Interviewer: The target is a SpoIIAA-like protein from Mariprofundus, possibly a single domain of it: MPIQNSVDTNERIVYSTCVGKMSKEDFIEYVKEIWSHGDYYGFNELFDVTRGDWSEFNFSYLIEVAKNAAMLRTIDPESKLAWVVLEGKQRELTEFYKSVKLLTQGNRSRSLEAFYSKGDAMRWLRKK

The starting binder is a nanobody, numbered sequentially rather than by an antibody scheme: EVQLVESGGGLVQAGGSLRLSCVASGITKSHIYDAWYRQPPGNERDWVATISNYQNETADSVKGRFTVSRDNAKNTLYLQMNSLEPEDTATYYCWDSKYKIWGQGTLVTVSS

Predicted starting complex, target first:
């Protein structure tokens, strides 16, 4: 599992970091393990993908991930998802995923934004 | 004003080909990606193809039959559709990732 996580219950943030090769199955499994039980309803998420190897990840994988997540009712649509990315392919995949989430989940999807630094991501997550 | 206009749809027999175009106007392009979607009658809008500076890809259901391409000088996105099947019947939409807008759609009907 290339995704590691920790939870800050005081700030209500799930911190996730991707290191190494990322498969579609690993990403789908992460979403189910962390977000399907409802324990973090209302929590924001900071997901740092900068150290991940997304070379095998493609647009069709992101479609499938979004459809799997759309079946979940345990994610608060008012919560925020910040992805910390490198410029280039990581940013491109993130923007594509953002649009697909809107199409598959509509107004039930939580907000997704891409950032080039953890600092900018945290400032956005902490806004009102 | 930014607009996307799809064209090239129509009625075609199974096994035929069509080439869709999506012309963008009123923009200075700095595209992350461009995409085609389709909405079959009575169904949800489905992803068809995406092209970027780094890669292009078509959905598994149309792989080998559809090809996405673009001409940045003409601000135009293309979808070449070969070996059309009745299941390809849908309204086809283009999507601009920078401005987050849809075109109005072009209807493709594939008769058996």
């Amino acid at each position: 599992m290339p995704i590691q996580n920790s939870v800050d219950t005081n700030e209500r943030i799930v911190y996730s970091t991707c290191v190494g090769k990322m498969s579609k199955e690993d990403f789908i499994e992460y979403v189910k393990e962390i977000w399907s039980h409802g324990d973090y309803y209302g929590f924001n998420e900071l997901f740092d993908v900068t150290r991940g190897d997304w070379s095998e990840f493609n647009f069709s994988y992101l479609i499938e991930v979004a459809k799997n997540a759309a079946m979940l009712r345990t994610i608060d649509p008012e919560s925020k998802l910040a992805w910390v990315v490198l410029e280039g392919k990581q940013r491109e995949l993130t923007e594509f995923y953002k649009s697909v989430k809107l199409l598959t989940q509509g107004n039930r999807s939580r907000s997704l934004e891409a950032f080039y630094s953890k600092g900018d991501a945290m400032r956005w997550l902490r806004k009102k | 004003e930014v607009q996307l206009v799809e064209s090239g749809g129509g009625l075609v027999q199974a096994g035929g080909s069509l080439r869709l175009s999506c012309v963008a106007s009123g923009i200075t392009k700095s595209h992350i990606y461009d995409a085609w979607y389709r909405q079959p009658p009575g169904n949800e809008r489905d992803w068809v193809a995406t092209i970027s500076n780094y890669q292009n890809e078509t959905a598994d259901s149309v792989k080998g039959r559809f090809t996405v391409s673009r001409d940045n000088a003409k601000n135009t996105l293309y979808l070449q559709m070969n070996s059309l099947e009745p299941e390809d019947t849908a309204t086809y939409y283009c999507w601009d990732s920078k401005y987050k807008i849809w075109g109005q759609g072009t209807l493709v009907t594939v008769s058996s």

Where does it sit?

Designer: On a mostly helical surface, where the target's hydrophobic F59, I63, F96 and L103 lie alongside its polar N58, S60 and S99 and acidic E92 and E95. All structures and binding effects here are model predictions, and experiments might show otherwise.

Interviewer: What does Y33D do in the binder's CDR1?

Designer: That mutant is expected to be a much weaker binder. Y33 rests against the target's E95 and F96 and hydrogen-bonds to its S99, whereas the mutant cannot be placed reliably. Aspartate removes the ring and puts negative charge near E95, both plausibly costly.

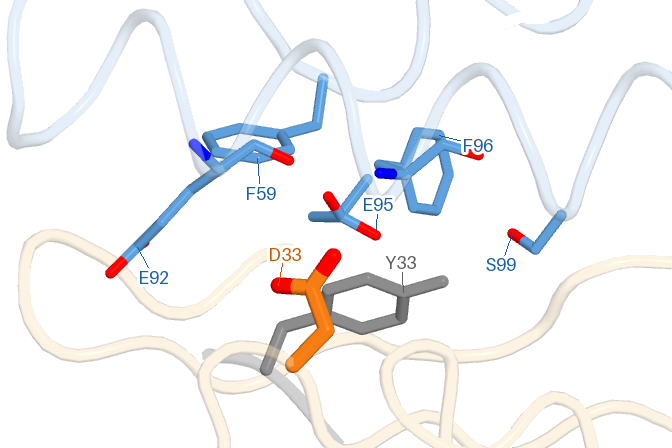
Y33D near target F59, E92, E95, F96 and S99, with the old side chain gray, the new one orange and target residues blue. These views use one predicted model apiece and draw its polar contacts as dashes; the text goes by what most predictions agree on, which may be fewer bonds.

Interviewer: And S52P, in CDR2?

Designer: Again the prediction is a far weaker binder. S52 touches and hydrogen-bonds to the target's E92, and with proline no dependable complex emerges. Its rigid ring may crowd the site or distort the loop.

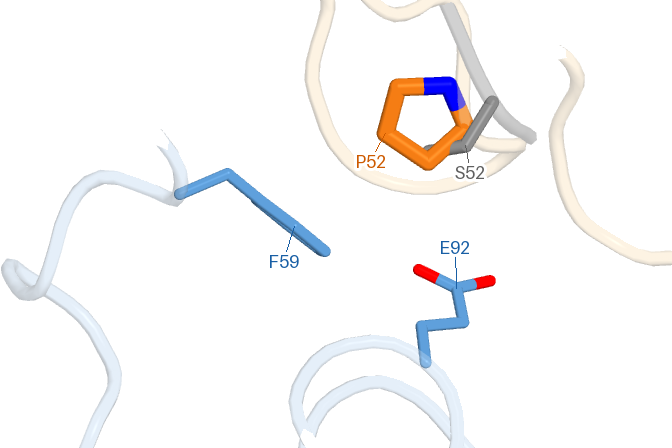
S52P beside target F59 and E92.

Interviewer: What about E57D, also in CDR2?

Designer: This is expected to be a stronger binder and becomes the running best. Aspartate keeps glutamate's contacts with target N58 and F59 and its hydrogen bonds to the side chain and backbone of S60, but drops the bond to F59's backbone. Binder Q55 now touches target N58 and bonds to F57's backbone, while binder W95 reaches target L103. The shorter acid may let its neighbours settle closer.

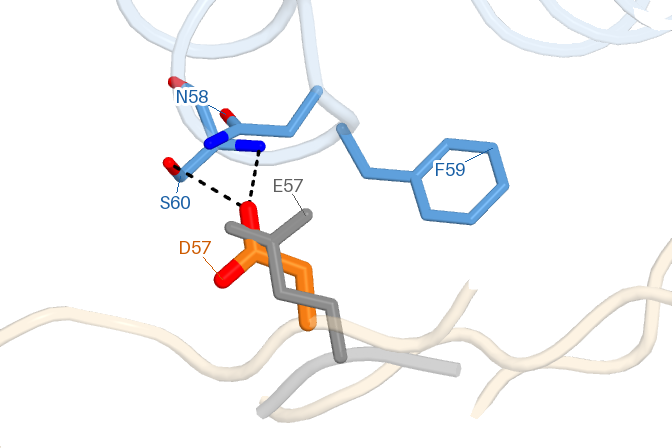
E57D with target N58, F59 and S60.

Interviewer: With D57 carried forward, how does T50L fare?

Designer: It is modelled as a much weaker binder. Leucine meets the target's F59 and F96, as this CDR2 threonine does, but the binder's framework W47 loses F59. Binder Q55 also shifts, trading its earlier contacts for hydrogen bonds to target N58 and K89. The extra bulk probably disturbs the fit around F59.

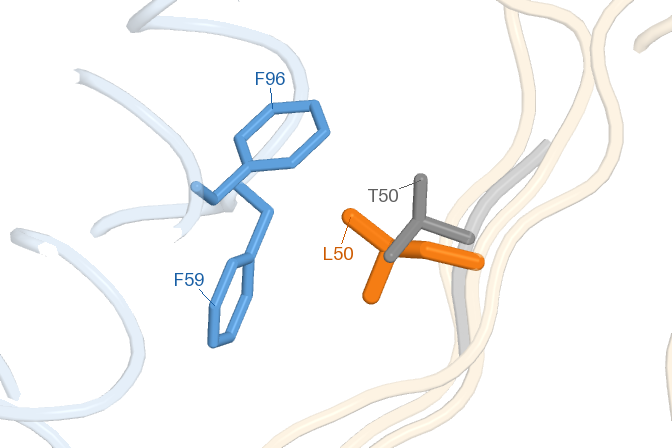
T50L against target F59 and F96.

Interviewer: What happens with Y33D/S52D?

Designer: The pair is expected to make a far weaker binder. D33 touches target F59 and F96 but loses E95 and S99, and D52 exchanges the bond to target E92 for contact with F59. Binder Y54 and Q55 gain hydrogen bonds, yet W47 loses both target phenylalanines and T50 loses F59. Burying acids against aromatic rings is likely unfavourable.

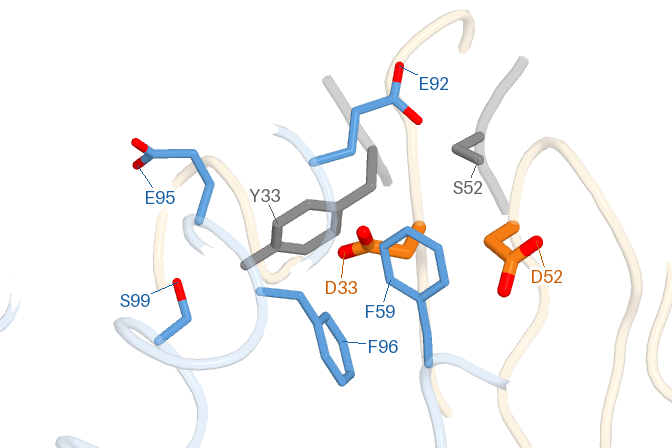
Y33D/S52D among target F59, E92, E95, F96 and S99.

Interviewer: And S52V alone?

Designer: A much weaker binder is predicted, with no trustworthy placement. Valine cannot make serine's hydrogen bond to target E92, and its branched side chain may not fit.

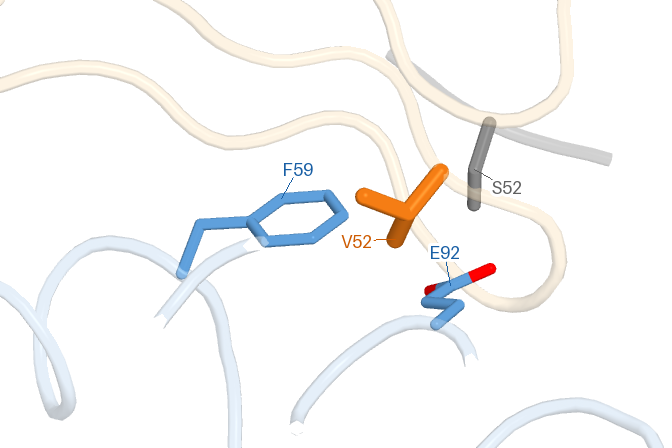
S52V laid onto the earlier design's pose, near target F59 and E92.

Interviewer: How about D57L/K100S?

Designer: That mutant is expected to be far weaker as a binder, and its position is uncertain. Leucine cannot reproduce D57's hydrogen bonds to target S60. Binder K100, in CDR3, has no consistent target contact in the running best, so D57L is the likelier cause, though the edits aren't separated.

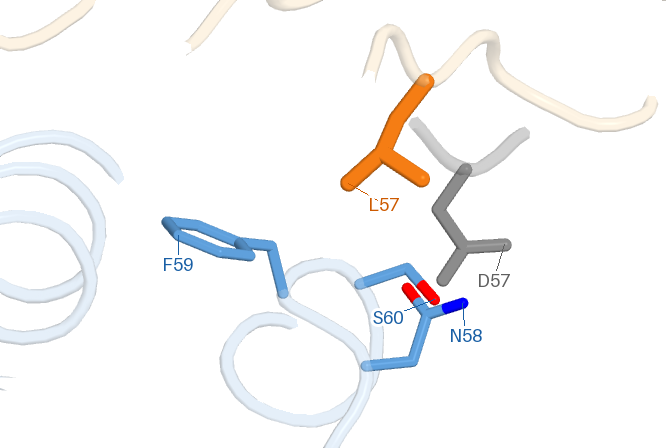
D57L beside target N58, F59 and S60.

Interviewer: What of Y33D/D57G?

Designer: It too comes out as a much weaker binder in the predictions, without a settled interface. It removes both the ring against target F96 and the acid bonding to target S60. Y33D is damaging alone in the starting design, so glycine's share is unclear.

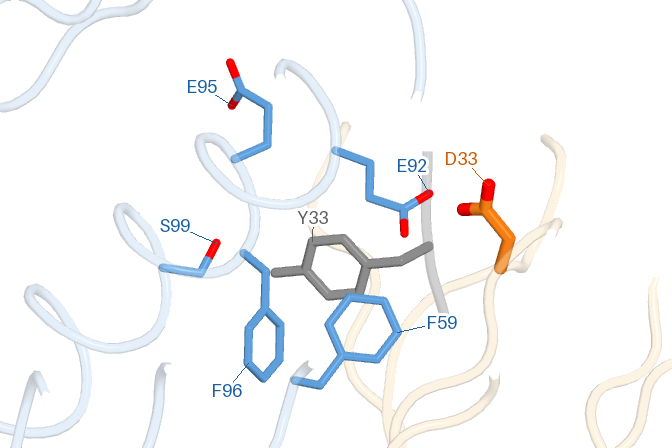
Y33D overlaid on the earlier design's pose, with target F59, E92, E95, F96 and S99.

Interviewer: And D57I by itself?

Designer: The expectation is a far weaker binder, with no clear docking arrangement. Isoleucine offers hydrophobic surface but no side-chain partner for target S60, suggesting that the polar contacts here matter.

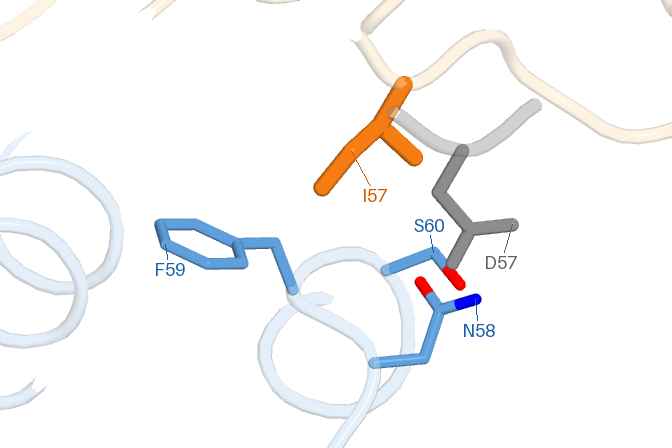
D57I near target N58, F59 and S60.

Interviewer: What does T50M do?

Designer: It is expected to give a much weaker binder. Methionine retains target F59 and F96, but binder W47 again loses F59, and binder Q55 leaves target F57 and N58 to bond with K89. This echoes leucine and suggests that flexibility doesn't make up for size.

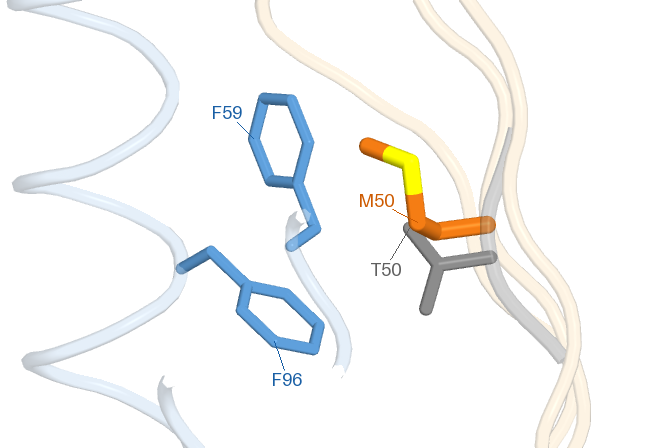
T50M with target F59 and F96.

Interviewer: How does Y54R/D57N compare?

Designer: It is computed to be a far weaker binder than the running best, and cannot be positioned with confidence. Arginine replaces a CDR2 ring lying against target G88, K89 and E92, while asparagine removes the charge beside target S60. Either could be responsible.

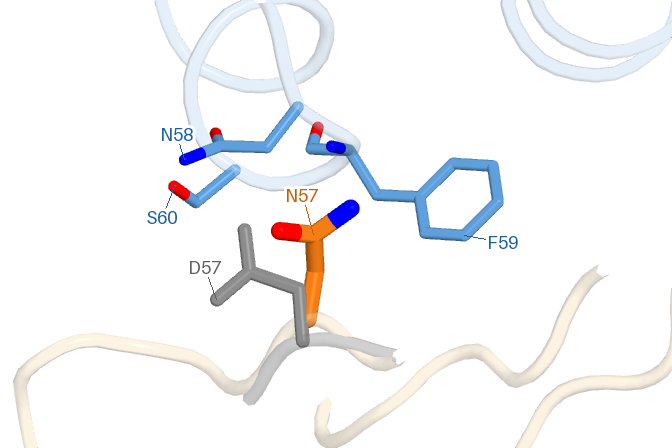
D57N laid onto the earlier design's pose, beside target N58, F59 and S60.

Interviewer: And I32M/Y33F, in CDR1?

Designer: A stronger binder is expected, so both edits join D57 in the running best. M32 touches target E92 and E95, where isoleucine in the preceding best reaches only E92. F33 stays against target E95 and F96 without the hydrogen bond to S99. The hydroxyl thus seems dispensable, though neither edit alone can be credited.

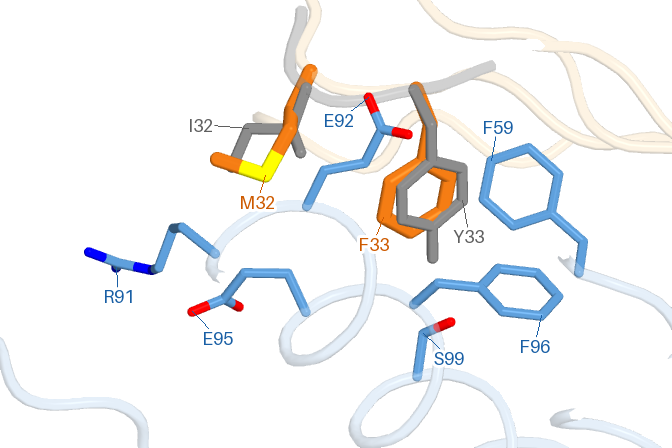
I32M/Y33F among target F59, R91, E92, E95, F96 and S99.

Interviewer: On that background, what about S52H?

Designer: It is predicted to be a much weaker binder. Serine's contact with target E92 gives way to an unresolved interface, perhaps because histidine's ring needs more room than is available.

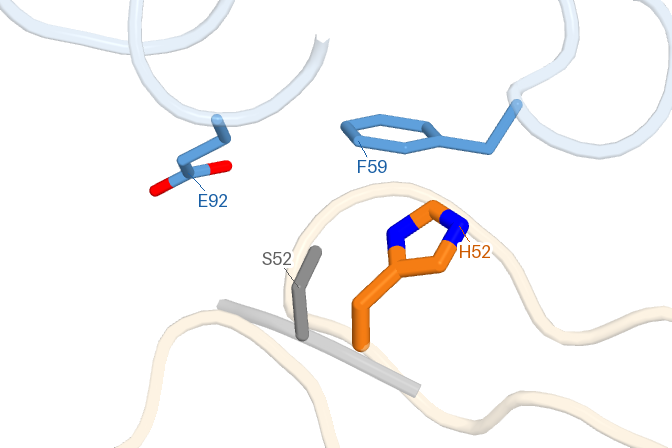
S52H near target F59 and E92.

Interviewer: And S52G?

Designer: This mutant is expected to be a stronger binder, and it becomes the running best. Glycine gives up serine's hydrogen bond and only grazes target F59 and E92. However, the backbone of binder N53 now bonds to E92, and binder W95 bonds to target S99 and touches L102. Removing the side chain may let the loop nestle closer, which fits the poor showing of larger residues.

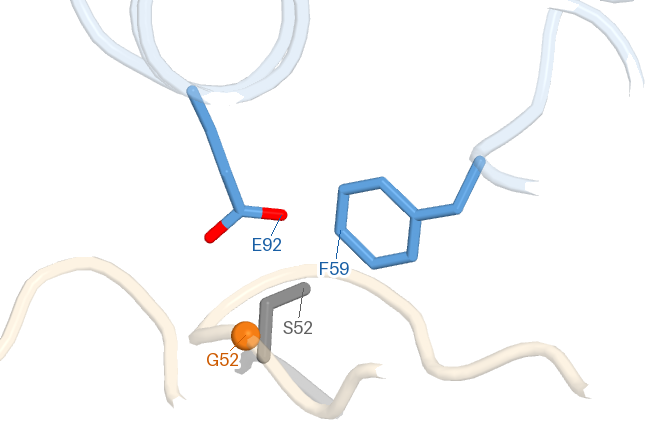
S52G with target F59 and E92.

Interviewer: What happens with N53W/D57E?

Designer: The predictions give a far weaker binder with no reliable placement. Tryptophan may disturb the backbone bond from position 53 to target E92, and glutamate reverses the earlier gain beside target S60. Since the starting design accommodates E57, tryptophan is suspect, but its effect isn't isolated.

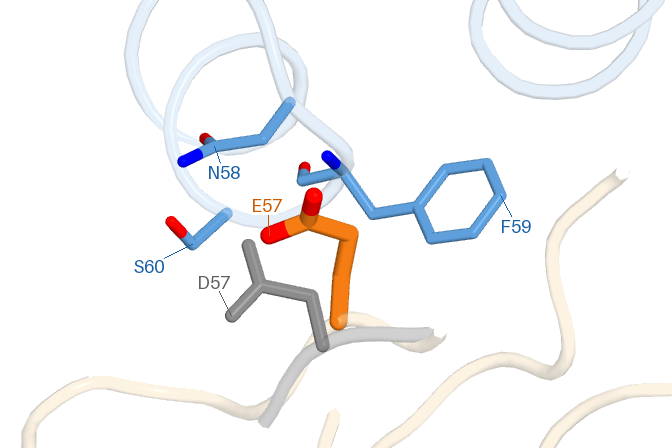
D57E overlaid on the earlier design's pose, with target N58, F59 and S60.

Interviewer: How about M32F?

Designer: It is expected to bind about equally well, so M32 stays. Phenylalanine keeps methionine's contacts with target R91 and E95 but loses E92, and binder D57 sits less snugly against target S60. The position appears to tolerate either hydrophobic shape.

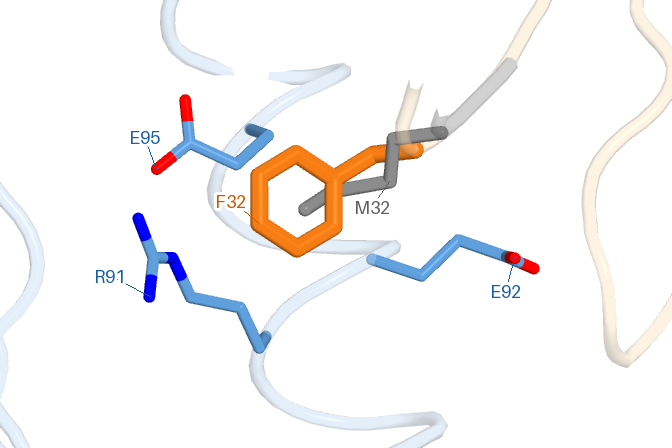
M32F beside target R91, E92 and E95.

Interviewer: Which design is best overall?

Designer: The one carrying I32M/Y33F/S52G/E57D, which has a confidently modelled interface and is expected to be a much stronger binder than the start: EVQLVESGGGLVQAGGSLRLSCVASGITKSHMFDAWYRQPPGNERDWVATIGNYQNDTADSVKGRFTVSRDNAKNTLYLQMNSLEPEDTATYYCWDSKYKIWGQGTLVTVSS

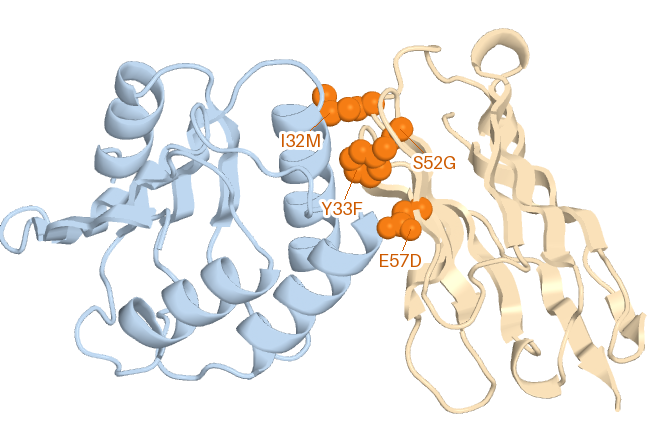
The final complex, with the target pale blue, the binder pale orange and side chains that differ from the start as orange spheres.

Interviewer: What does this target want from a binder?

Designer: The predictions favor aromatic cover for its hydrophobic surface: binder F33 and W47 around target F96, W47 also on F59, and binder Y37, W95 and W102 on target L103. On the binder, they favor methionine or phenylalanine at 32, compact threonine at 50 and glycine at 52, with the backbone of N53 and Y54 bonding to target E92. At 57 they prefer a short acid that hydrogen-bonds to target S60. They disfavor aspartate at 33, extra bulk at 50 or 52, and a hydrophobic side chain at 57.